The binder covered a surface of the HalOD1 output domain-containing protein from Haloferacaceae where an exposed strand edge ran beside a helix, with hydrophobic side chains between them and acidic ones at the rim. Structures and outcomes here were all computed, so experiments might show different effects on binding.

Target sequence: MKRAQPDGISDSATASSGTTFDFDPGRETIVVDVVEAVSAIAGVEAQQFEPRLYEAIDPDALTRLIQSGGDGVSVSFELGEYQVTVRGRGEIEVADL

Starting binder: QKKKLEKVLKGLPPESKKDLLEAFQFFEETLKKLKGFIVYAYFEGNFITIYAENPKNADRRIYLSFPADIKNIKKVFEAAVELLQ

Predicted complex (target, then binder):
């Protein structure tokens, strides 16, 4: 996964309040991509991140929502200490709560 | 909420308005079983934003945003209902 905006905190006055990661919305990897994004911010390996994604939201429903909604859809939810926003155009944003 | 959505739809092609209004009615009917998940719906530019939370479990809450001309709204709403369970 590629980090698109690695230091957004220093320039957060305009557009972004968190860190943005790119992903390919056409692949069946969105669940993995979300967990990898939050784990990178938390400073832990993905397999060590808690809580598990499925404890916060239905991962299959998240995948269906994003894949069916097109480029302009976004959904935002809480995962652990983070606000996670997933956008149909292939962006995952992770911000502190 | 429905009045705000209809105001956004005023400038759209008639076929797009029909699909979105039908999906919005479906979304409301689907969520009636879940008792008031939709807390707010409003415009942000050309986007419609819905904030919804499960009143029995505050950890079940989402912001859902989509453009006013979205085509697959029924599938999006069905998935959103699943996220709020």
């Amino acid at each position: 996964m590629k980090r698109a905006q690695p230091d957004g905190i220093s320039d957060s006055a305009t557009a972004s309040s968190g860190t943005t990661f790119d992903f390919d919305p056409g692949r069946e990897t969105i669940v993995v991509d979300v967990v990898e994004a939050v784990s990178a911010i938390a400073g832990v390996e993905a397999q060590q991140f808690e809580p598990r994604l499925y404890e916060a939201i239905d991962p299959d429903a998240l995948t269906r929502l994003i894949q069916s909604g097109g480029d302009g859809v976004s959904v935002s939810f809480e995962l652990g200490e983070y606000q996670v926003t997933v956008r149909g155009r292939g962006e995952i944003e992770v911000a502190d709560l | 909420q429905k009045k705000k959505l209809e105001k956004v739809l005023k400038g759209l092609p008639p076929e797009s308005k029909k699909d979105l209004l039908e999906a919005f009615q479906f979304f409301e009917e689907t969520l009636k079983k879940l008792k008031g998940f939709i807390v707010y719906a409003y415009f942000e530019g050309n986007f419609i934003t819905i904030y919804a939370e499960n009143p029995k479990n505050a950890d079940r809450r989402i912001y859902l945003s989509f453009p006013a001309d979205i085509k697959n709204i029924k599938k999006v709403f069905e998935a959103a209902v699943e996220l709020l369970q």

The binder's third strand paired with target Ser74 and Ser76, while its third helix lay against target Ala61, Arg64, Leu65 and Ser68. Each trial made substitutions in the incumbent, the best binder so far.

## Trial 1

The substitutions were glutamine 25 to serine, aspartate 59 to arginine, tyrosine 63 to histidine and glutamate 82 to lysine. The first two sites had no steady target contact, Tyr63 shared a backbone hydrogen bond with target Ser76, and Glu82 sat near target Asp58. Predicted affinity rose, making this the incumbent. His63 kept the bond, and Lys82 grazed target Asp58 and Ala61. Relief of repulsion between acidic side chains plausibly helped, although no substitution was tested alone.

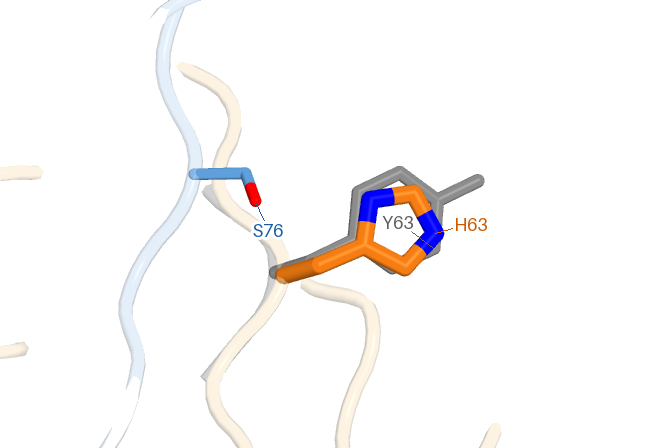
Tyrosine 63 to histidine beside target Ser76, with the old side chain gray, the new one orange and target residues blue. Dashes in these pictures mark polar contacts in a single prediction; the text goes by what most predictions agree on, which may be fewer bonds.

## Trial 2

Leucine 64 to lysine and valine 76 to methionine came with alanine 79 to phenylalanine and leucine 83 to phenylalanine. The first three old residues touched target Leu65, and Leu83 met target Ile57, Ala61 and Leu62. The variant scored below the incumbent. Phe83 reached additional hydrophobic residues and Lys64 hydrogen-bonded to the target Gly69 backbone, but the binder shifted, altering the strand pairing and breaking Arg61's salt bridge to target Glu78. The added bulk may have displaced it.

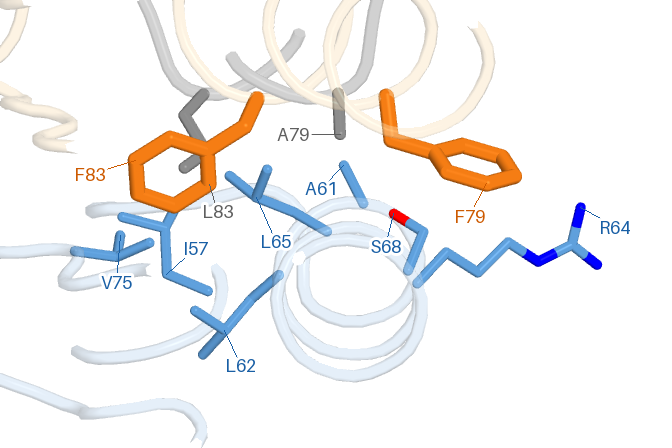
Leucine 83 and alanine 79, each to phenylalanine, near target Ile57, Ala61, Arg64 and Leu65.

## Trial 3

Glutamate 22 to lysine, in the second helix, and alanine 41 to valine, in the first strand, altered sites without steady target contact. Computed binding went down. Neither new residue engaged the target, so the contacts offered no explanation.

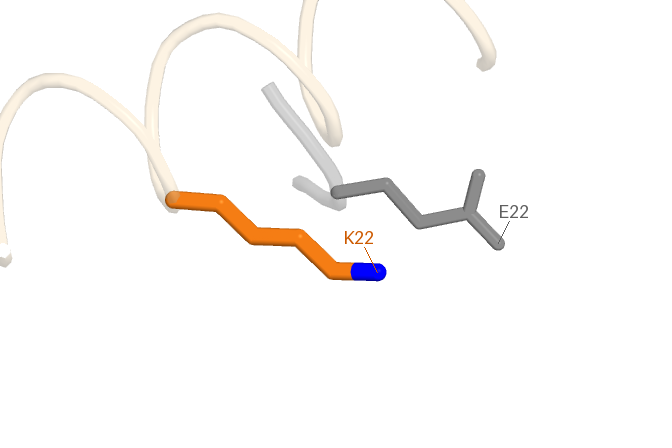
Glutamate 22 to lysine, with the old binder overlaid on the new pose and no target residue close enough to draw.

## Trial 4

Serine 16 to glutamate, away from the interface, accompanied leucine 64 to valine, where the leucine rested on target Leu65. Predicted affinity decreased. Val64 touched target Leu65 and Val75, but neighboring contacts rearranged and Asn72 lost its hydrogen bond to the target Ser68 backbone. The shorter valine perhaps filled the space less well.

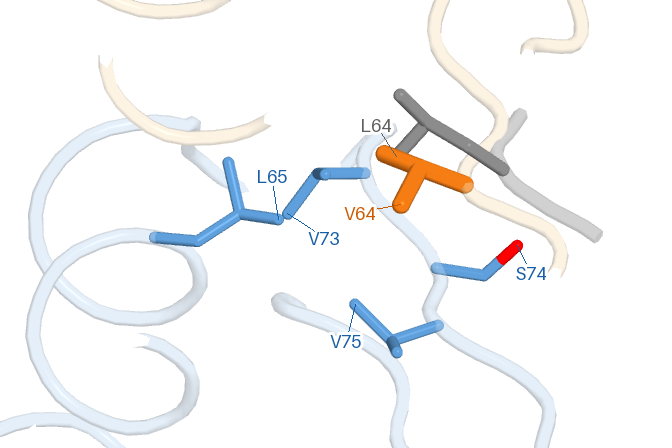
Leucine 64 to valine among target Leu65, Val73, Ser74 and Val75.

## Trial 5

This trial combined isoleucine 62 to phenylalanine with isoleucine 70 to threonine. Ile62, on the pairing strand, lay against target Val75, while Ile70, in a loop, brushed target Gly69. Predicted affinity increased, and the variant became the incumbent.

Phe62 reached target Ile57 and Phe77, and Thr70 settled against target Gly69. Binder Phe66 met target Val73, and Lys82 formed a salt bridge with target Asp58, although some contacts disappeared, including Asn72's hydrogen bond. The aromatic ring probably suited the hydrophobic patch, but either substitution could have driven the gain.

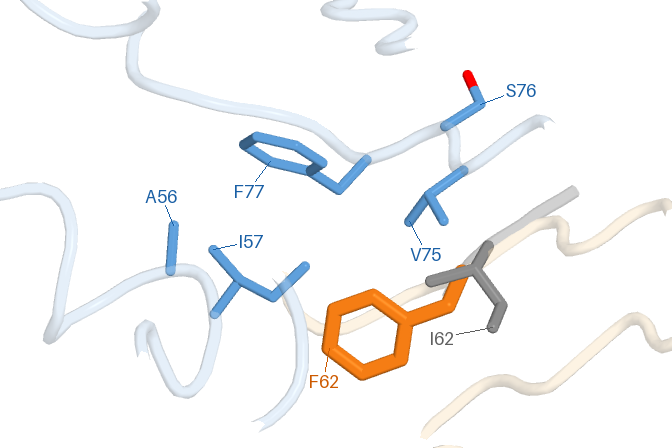
Isoleucine 62 to phenylalanine near target Ile57, Val75 and Phe77.

## Trial 6

Leucine 34 to lysine and threonine 49 to asparagine changed a loop and a strand position, neither in steady contact with the target. The pair was computed to be unfavorable. Despite new contacts near the binder's C-terminus, Phe62 left target Ile57 and the Lys82 salt bridge broke, suggesting an indirect effect through the binder's fold.

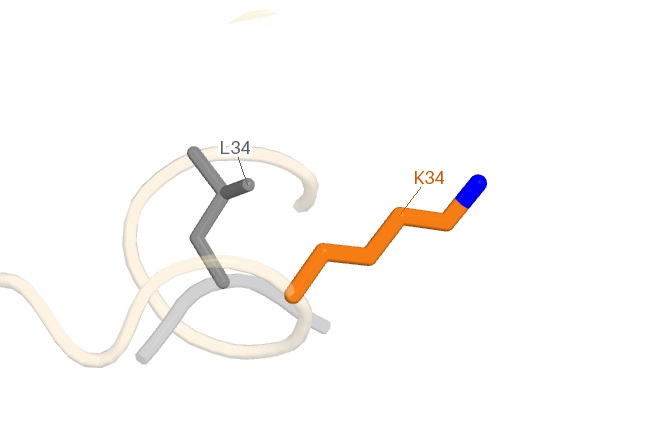
Leucine 34 to lysine, with the old binder overlaid on the new pose and no target residue within drawing range.

## Trial 7

The substitutions were histidine 63 to leucine, proline 67 to glutamine, asparagine 72 to histidine and valine 76 to methionine. His63 paired with target Ser76, Pro67 touched target Gly72, and Asn72 and Val76 met target Ser68. Predicted affinity fell. Leu63 kept the pairing and Met76 reached further, but Gln67 and Thr70 lost their contacts and His72 only skimmed target Ser68. The binder's loop may have fitted less closely.

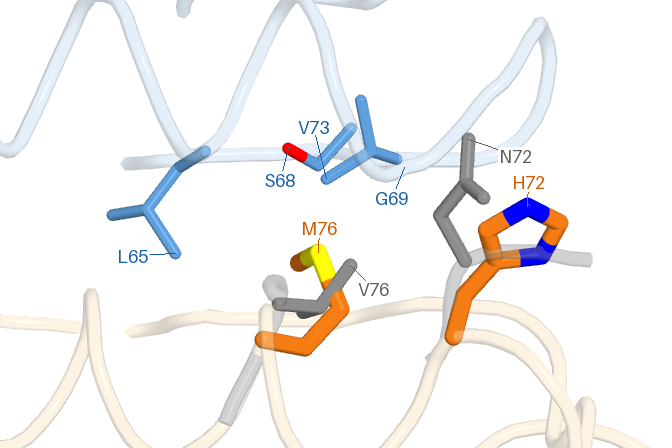
Valine 76 to methionine and asparagine 72 to histidine near target Leu65, Ser68 and Gly69.

## Trial 8

Asparagine 72 to arginine and alanine 79 to valine joined lysine 82 to arginine and leucine 83 to valine. The old residues followed the target's helical side, meeting Ser68, Leu65, Asp58 and Ile57, respectively. The variant scored far below the incumbent. No reliable pose emerged, leaving its contacts unknown. Valine favors helices less than alanine or leucine does, which might have contributed.

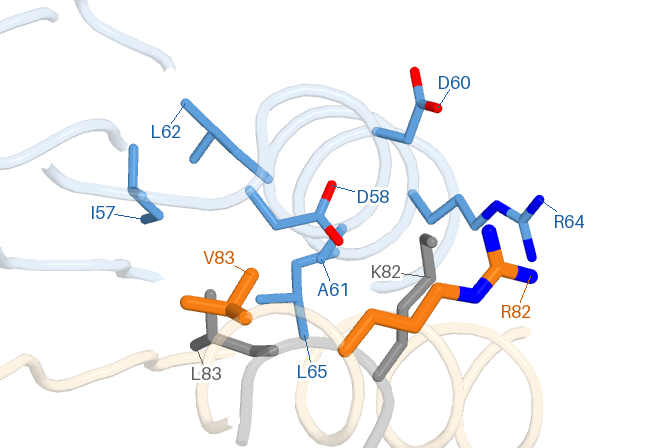
Leucine 83 to valine and lysine 82 to arginine, overlaid on the earlier pose near target Ile57, Asp58 and Ala61.

## Trial 9

Asparagine 72 to leucine replaced a residue touching target Ser68. Lysine 82 to tryptophan replaced one that lay along target Asp60, Ala61 and Arg64 and formed a salt bridge with Asp58. Computed binding went down. Leu72 met target Gly69, which Thr70 released, and Trp82 retained only target Ala61. An uncharged ring probably suited this acidic rim poorly.

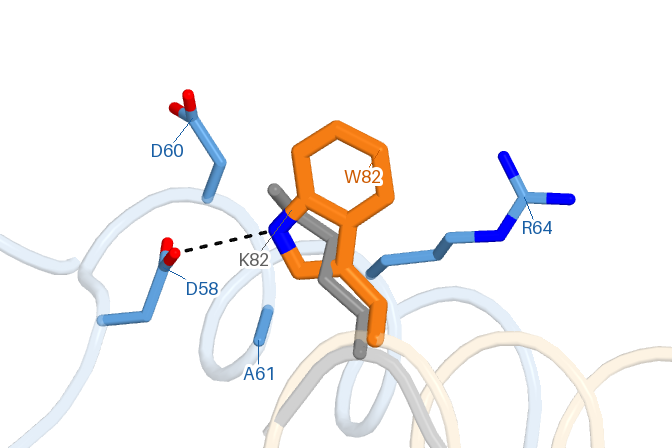
Lysine 82 to tryptophan beside target Asp58, Asp60, Ala61 and Arg64.

## Trial 10

Arginine 59 to tyrosine and arginine 61 to leucine came with asparagine 72 to glycine and lysine 82 to valine. Arg59 grazed target Glu78, Asn72 touched target Ser68, and Arg61 and Lys82 formed salt bridges with target Glu78 and Asp58, respectively. Predicted affinity fell sharply. Val82 still met target Ala61, but the other replacements made only glancing contact. Losing both salt bridges was a likely cause.

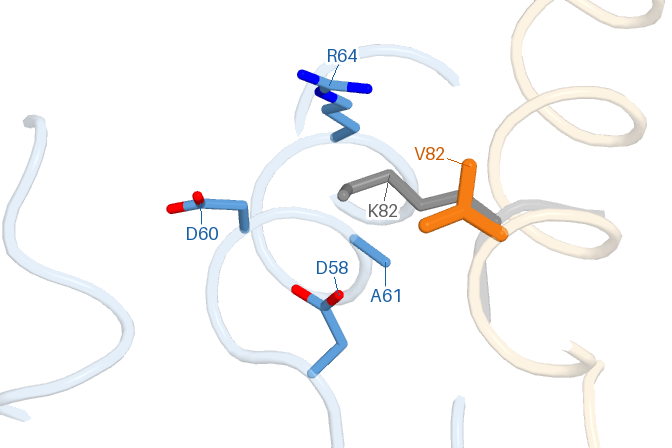
Lysine 82 to valine beside target Asp58, Asp60, Ala61 and Arg64.

## Trial 11

Along the pairing strand and following loop came arginine 61 to isoleucine, serine 65 to leucine, proline 67 to histidine and threonine 70 to asparagine. The originals engaged target Glu78, Ser74, Gly72 and Gly69, respectively. The set was computed to be strongly unfavorable, and the binder could not be placed with confidence. Isoleucine could not supply Arg61's charge, but the individual effects remained unresolved.

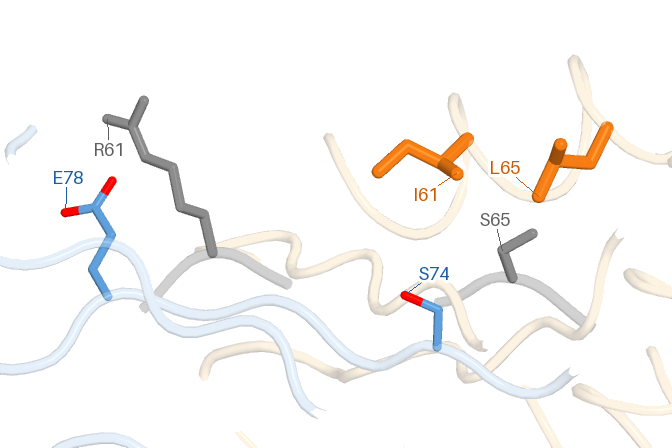
Arginine 61 to isoleucine and serine 65 to leucine, overlaid on the earlier pose near target Ser74 and Glu78.

## Trial 12

This variant carried histidine 63 to leucine, leucine 64 to valine, asparagine 72 to serine and leucine 83 to tyrosine. The old residues met, in order, target Ser76, Leu65 and Val75, Ser68, and Ile57 and Ala61. Predicted affinity decreased greatly. The binder shifted, Val64 lost target Val75, Tyr83 traded target Ile57 for Asp58, and the Lys82 salt bridge broke. Poorer hydrophobic fit may have unseated the helix.

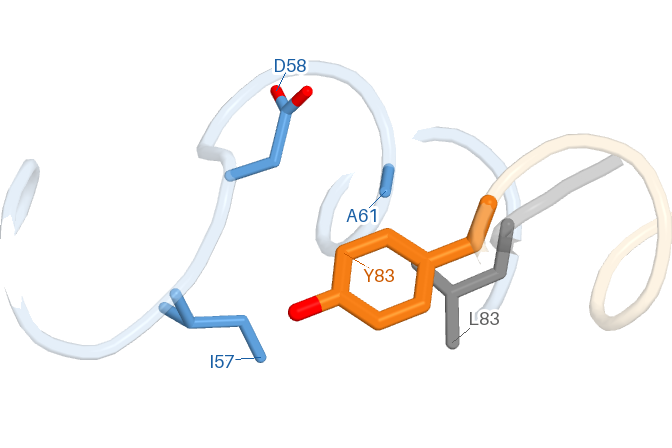
Leucine 83 to tyrosine near target Ile57, Asp58 and Ala61, with the old binder overlaid on the new pose.

## Trial 13

Histidine 63 to asparagine altered the backbone partner of target Ser76, and lysine 75 to tyrosine a helix residue that skimmed target Ser68. The variant scored below the incumbent. Both contacts persisted, leaving the decline unexplained.

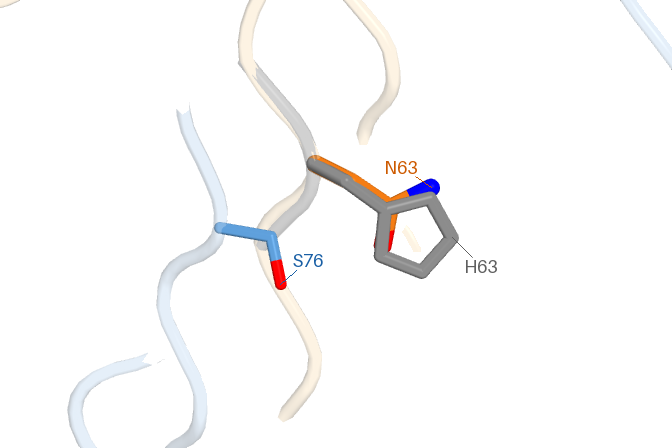
Histidine 63 to asparagine beside target Ser76, with the old binder overlaid on the new pose.

## Trial 14

Arginine 59 to phenylalanine, threonine 70 to aspartate and asparagine 72 to tyrosine changed loop residues near target Glu78, Gly69 and Ser68, respectively. Alanine 79 to glutamine changed one facing target Arg64 and Leu65. Computed binding went down steeply. Gln79 kept those neighbors and Tyr72 reached target Gly69 and Gly70, but Asp70 and Val76 lost their contacts and Lys82 its salt bridge. The longer glutamine possibly wedged the helices apart.

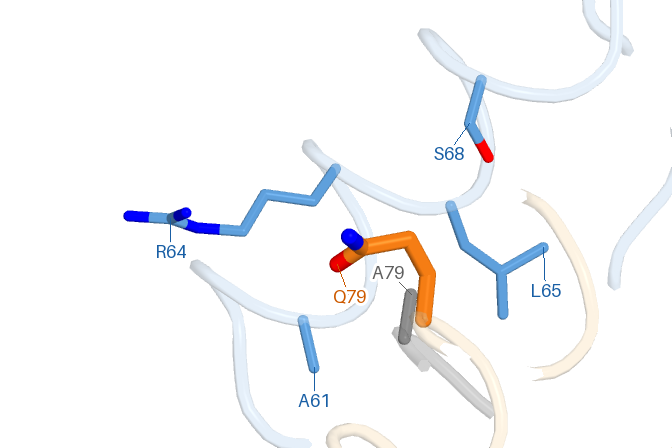
Alanine 79 to glutamine among target Ala61, Arg64, Leu65 and Ser68.

## Trial 15

Glycine 11 to lysine, away from the target, accompanied leucine 64 to valine, which faced target Leu65 and Val75. Predicted affinity fell a long way. Val64 kept both neighbors, yet Lys82 disengaged from target Asp58 and Asp60. Every variant with Val64 had scored lower, suggesting that leucine's length mattered, although this substitution never appeared alone.

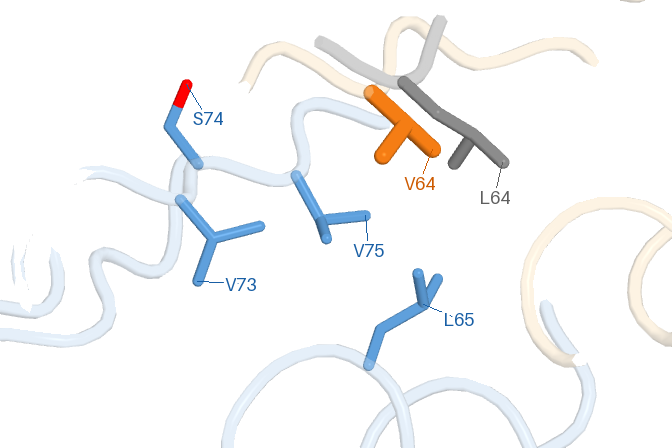
Leucine 64 to valine beside target Leu65, Val73, Ser74 and Val75.

## Trial 16

Lysine 71 to proline and isoleucine 73 to valine lay where the loop entered the third helix, without steady target contact. The pair was computed to be unfavorable. Neither replacement touched the target, and the contacts revealed no cause.

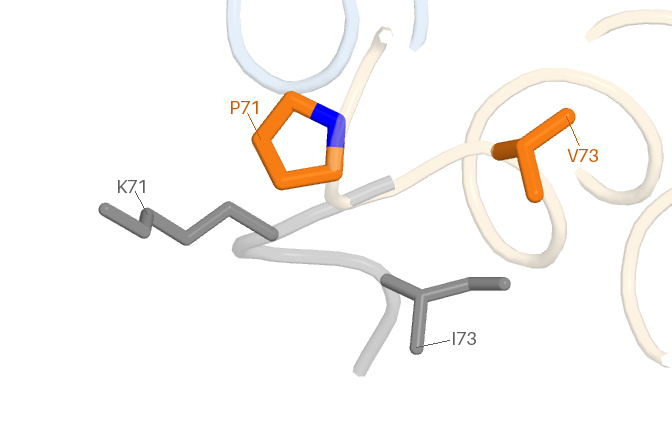
Lysine 71 to proline and isoleucine 73 to valine, with no target residue near enough to draw.

## The final design

The best design came from trial 5 and retained the substitutions of trial 1. It scored far above the starting binder, with a confidently predicted interface.

Final binder: QKKKLEKVLKGLPPESKKDLLEAFSFFEETLKKLKGFIVYAYFEGNFITIYAENPKNARRRFHLSFPADTKNIKKVFEAAVKLLQ

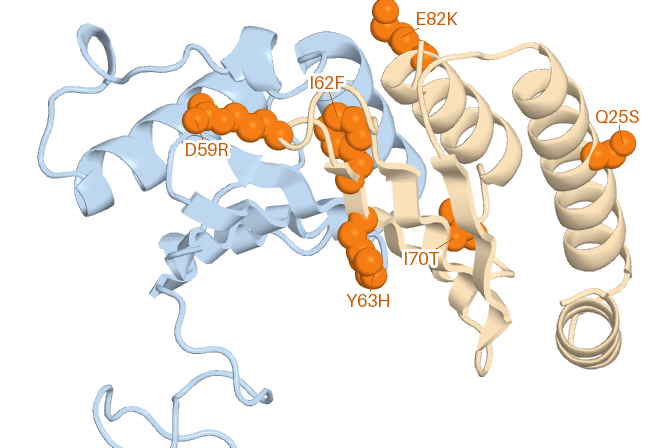
The final complex, with the target pale blue, the binder pale orange and side chains differing from the start as orange spheres.

The predictions favored a strand whose backbone, at binder positions 63 and 65, paired with target Ser76 and Ser74. Its hydrophobic side chains filled the neighboring surface: Phe62 against target Ile57 and Phe77, Leu64 against target Leu65 and Val75, and Phe66 against target Val73. In the binder's helix, they favored compact Val76 and Ala79 against the target helix, and Leu83 beside target Ile57 and Ala61. Positive charges flanked this core, Arg61 meeting target Glu78 and Lys82 meeting target Asp58, while binder Pro67, Thr70 and Asn72 fitted around target Gly72, Gly69 and Ser68.

Because substitutions always came in groups, individual preferences remained inferences. The predictions argued against removing either salt bridge, shortening Leu64, enlarging binder residues 76, 79 or 83, or assuming that changes away from the interface were harmless.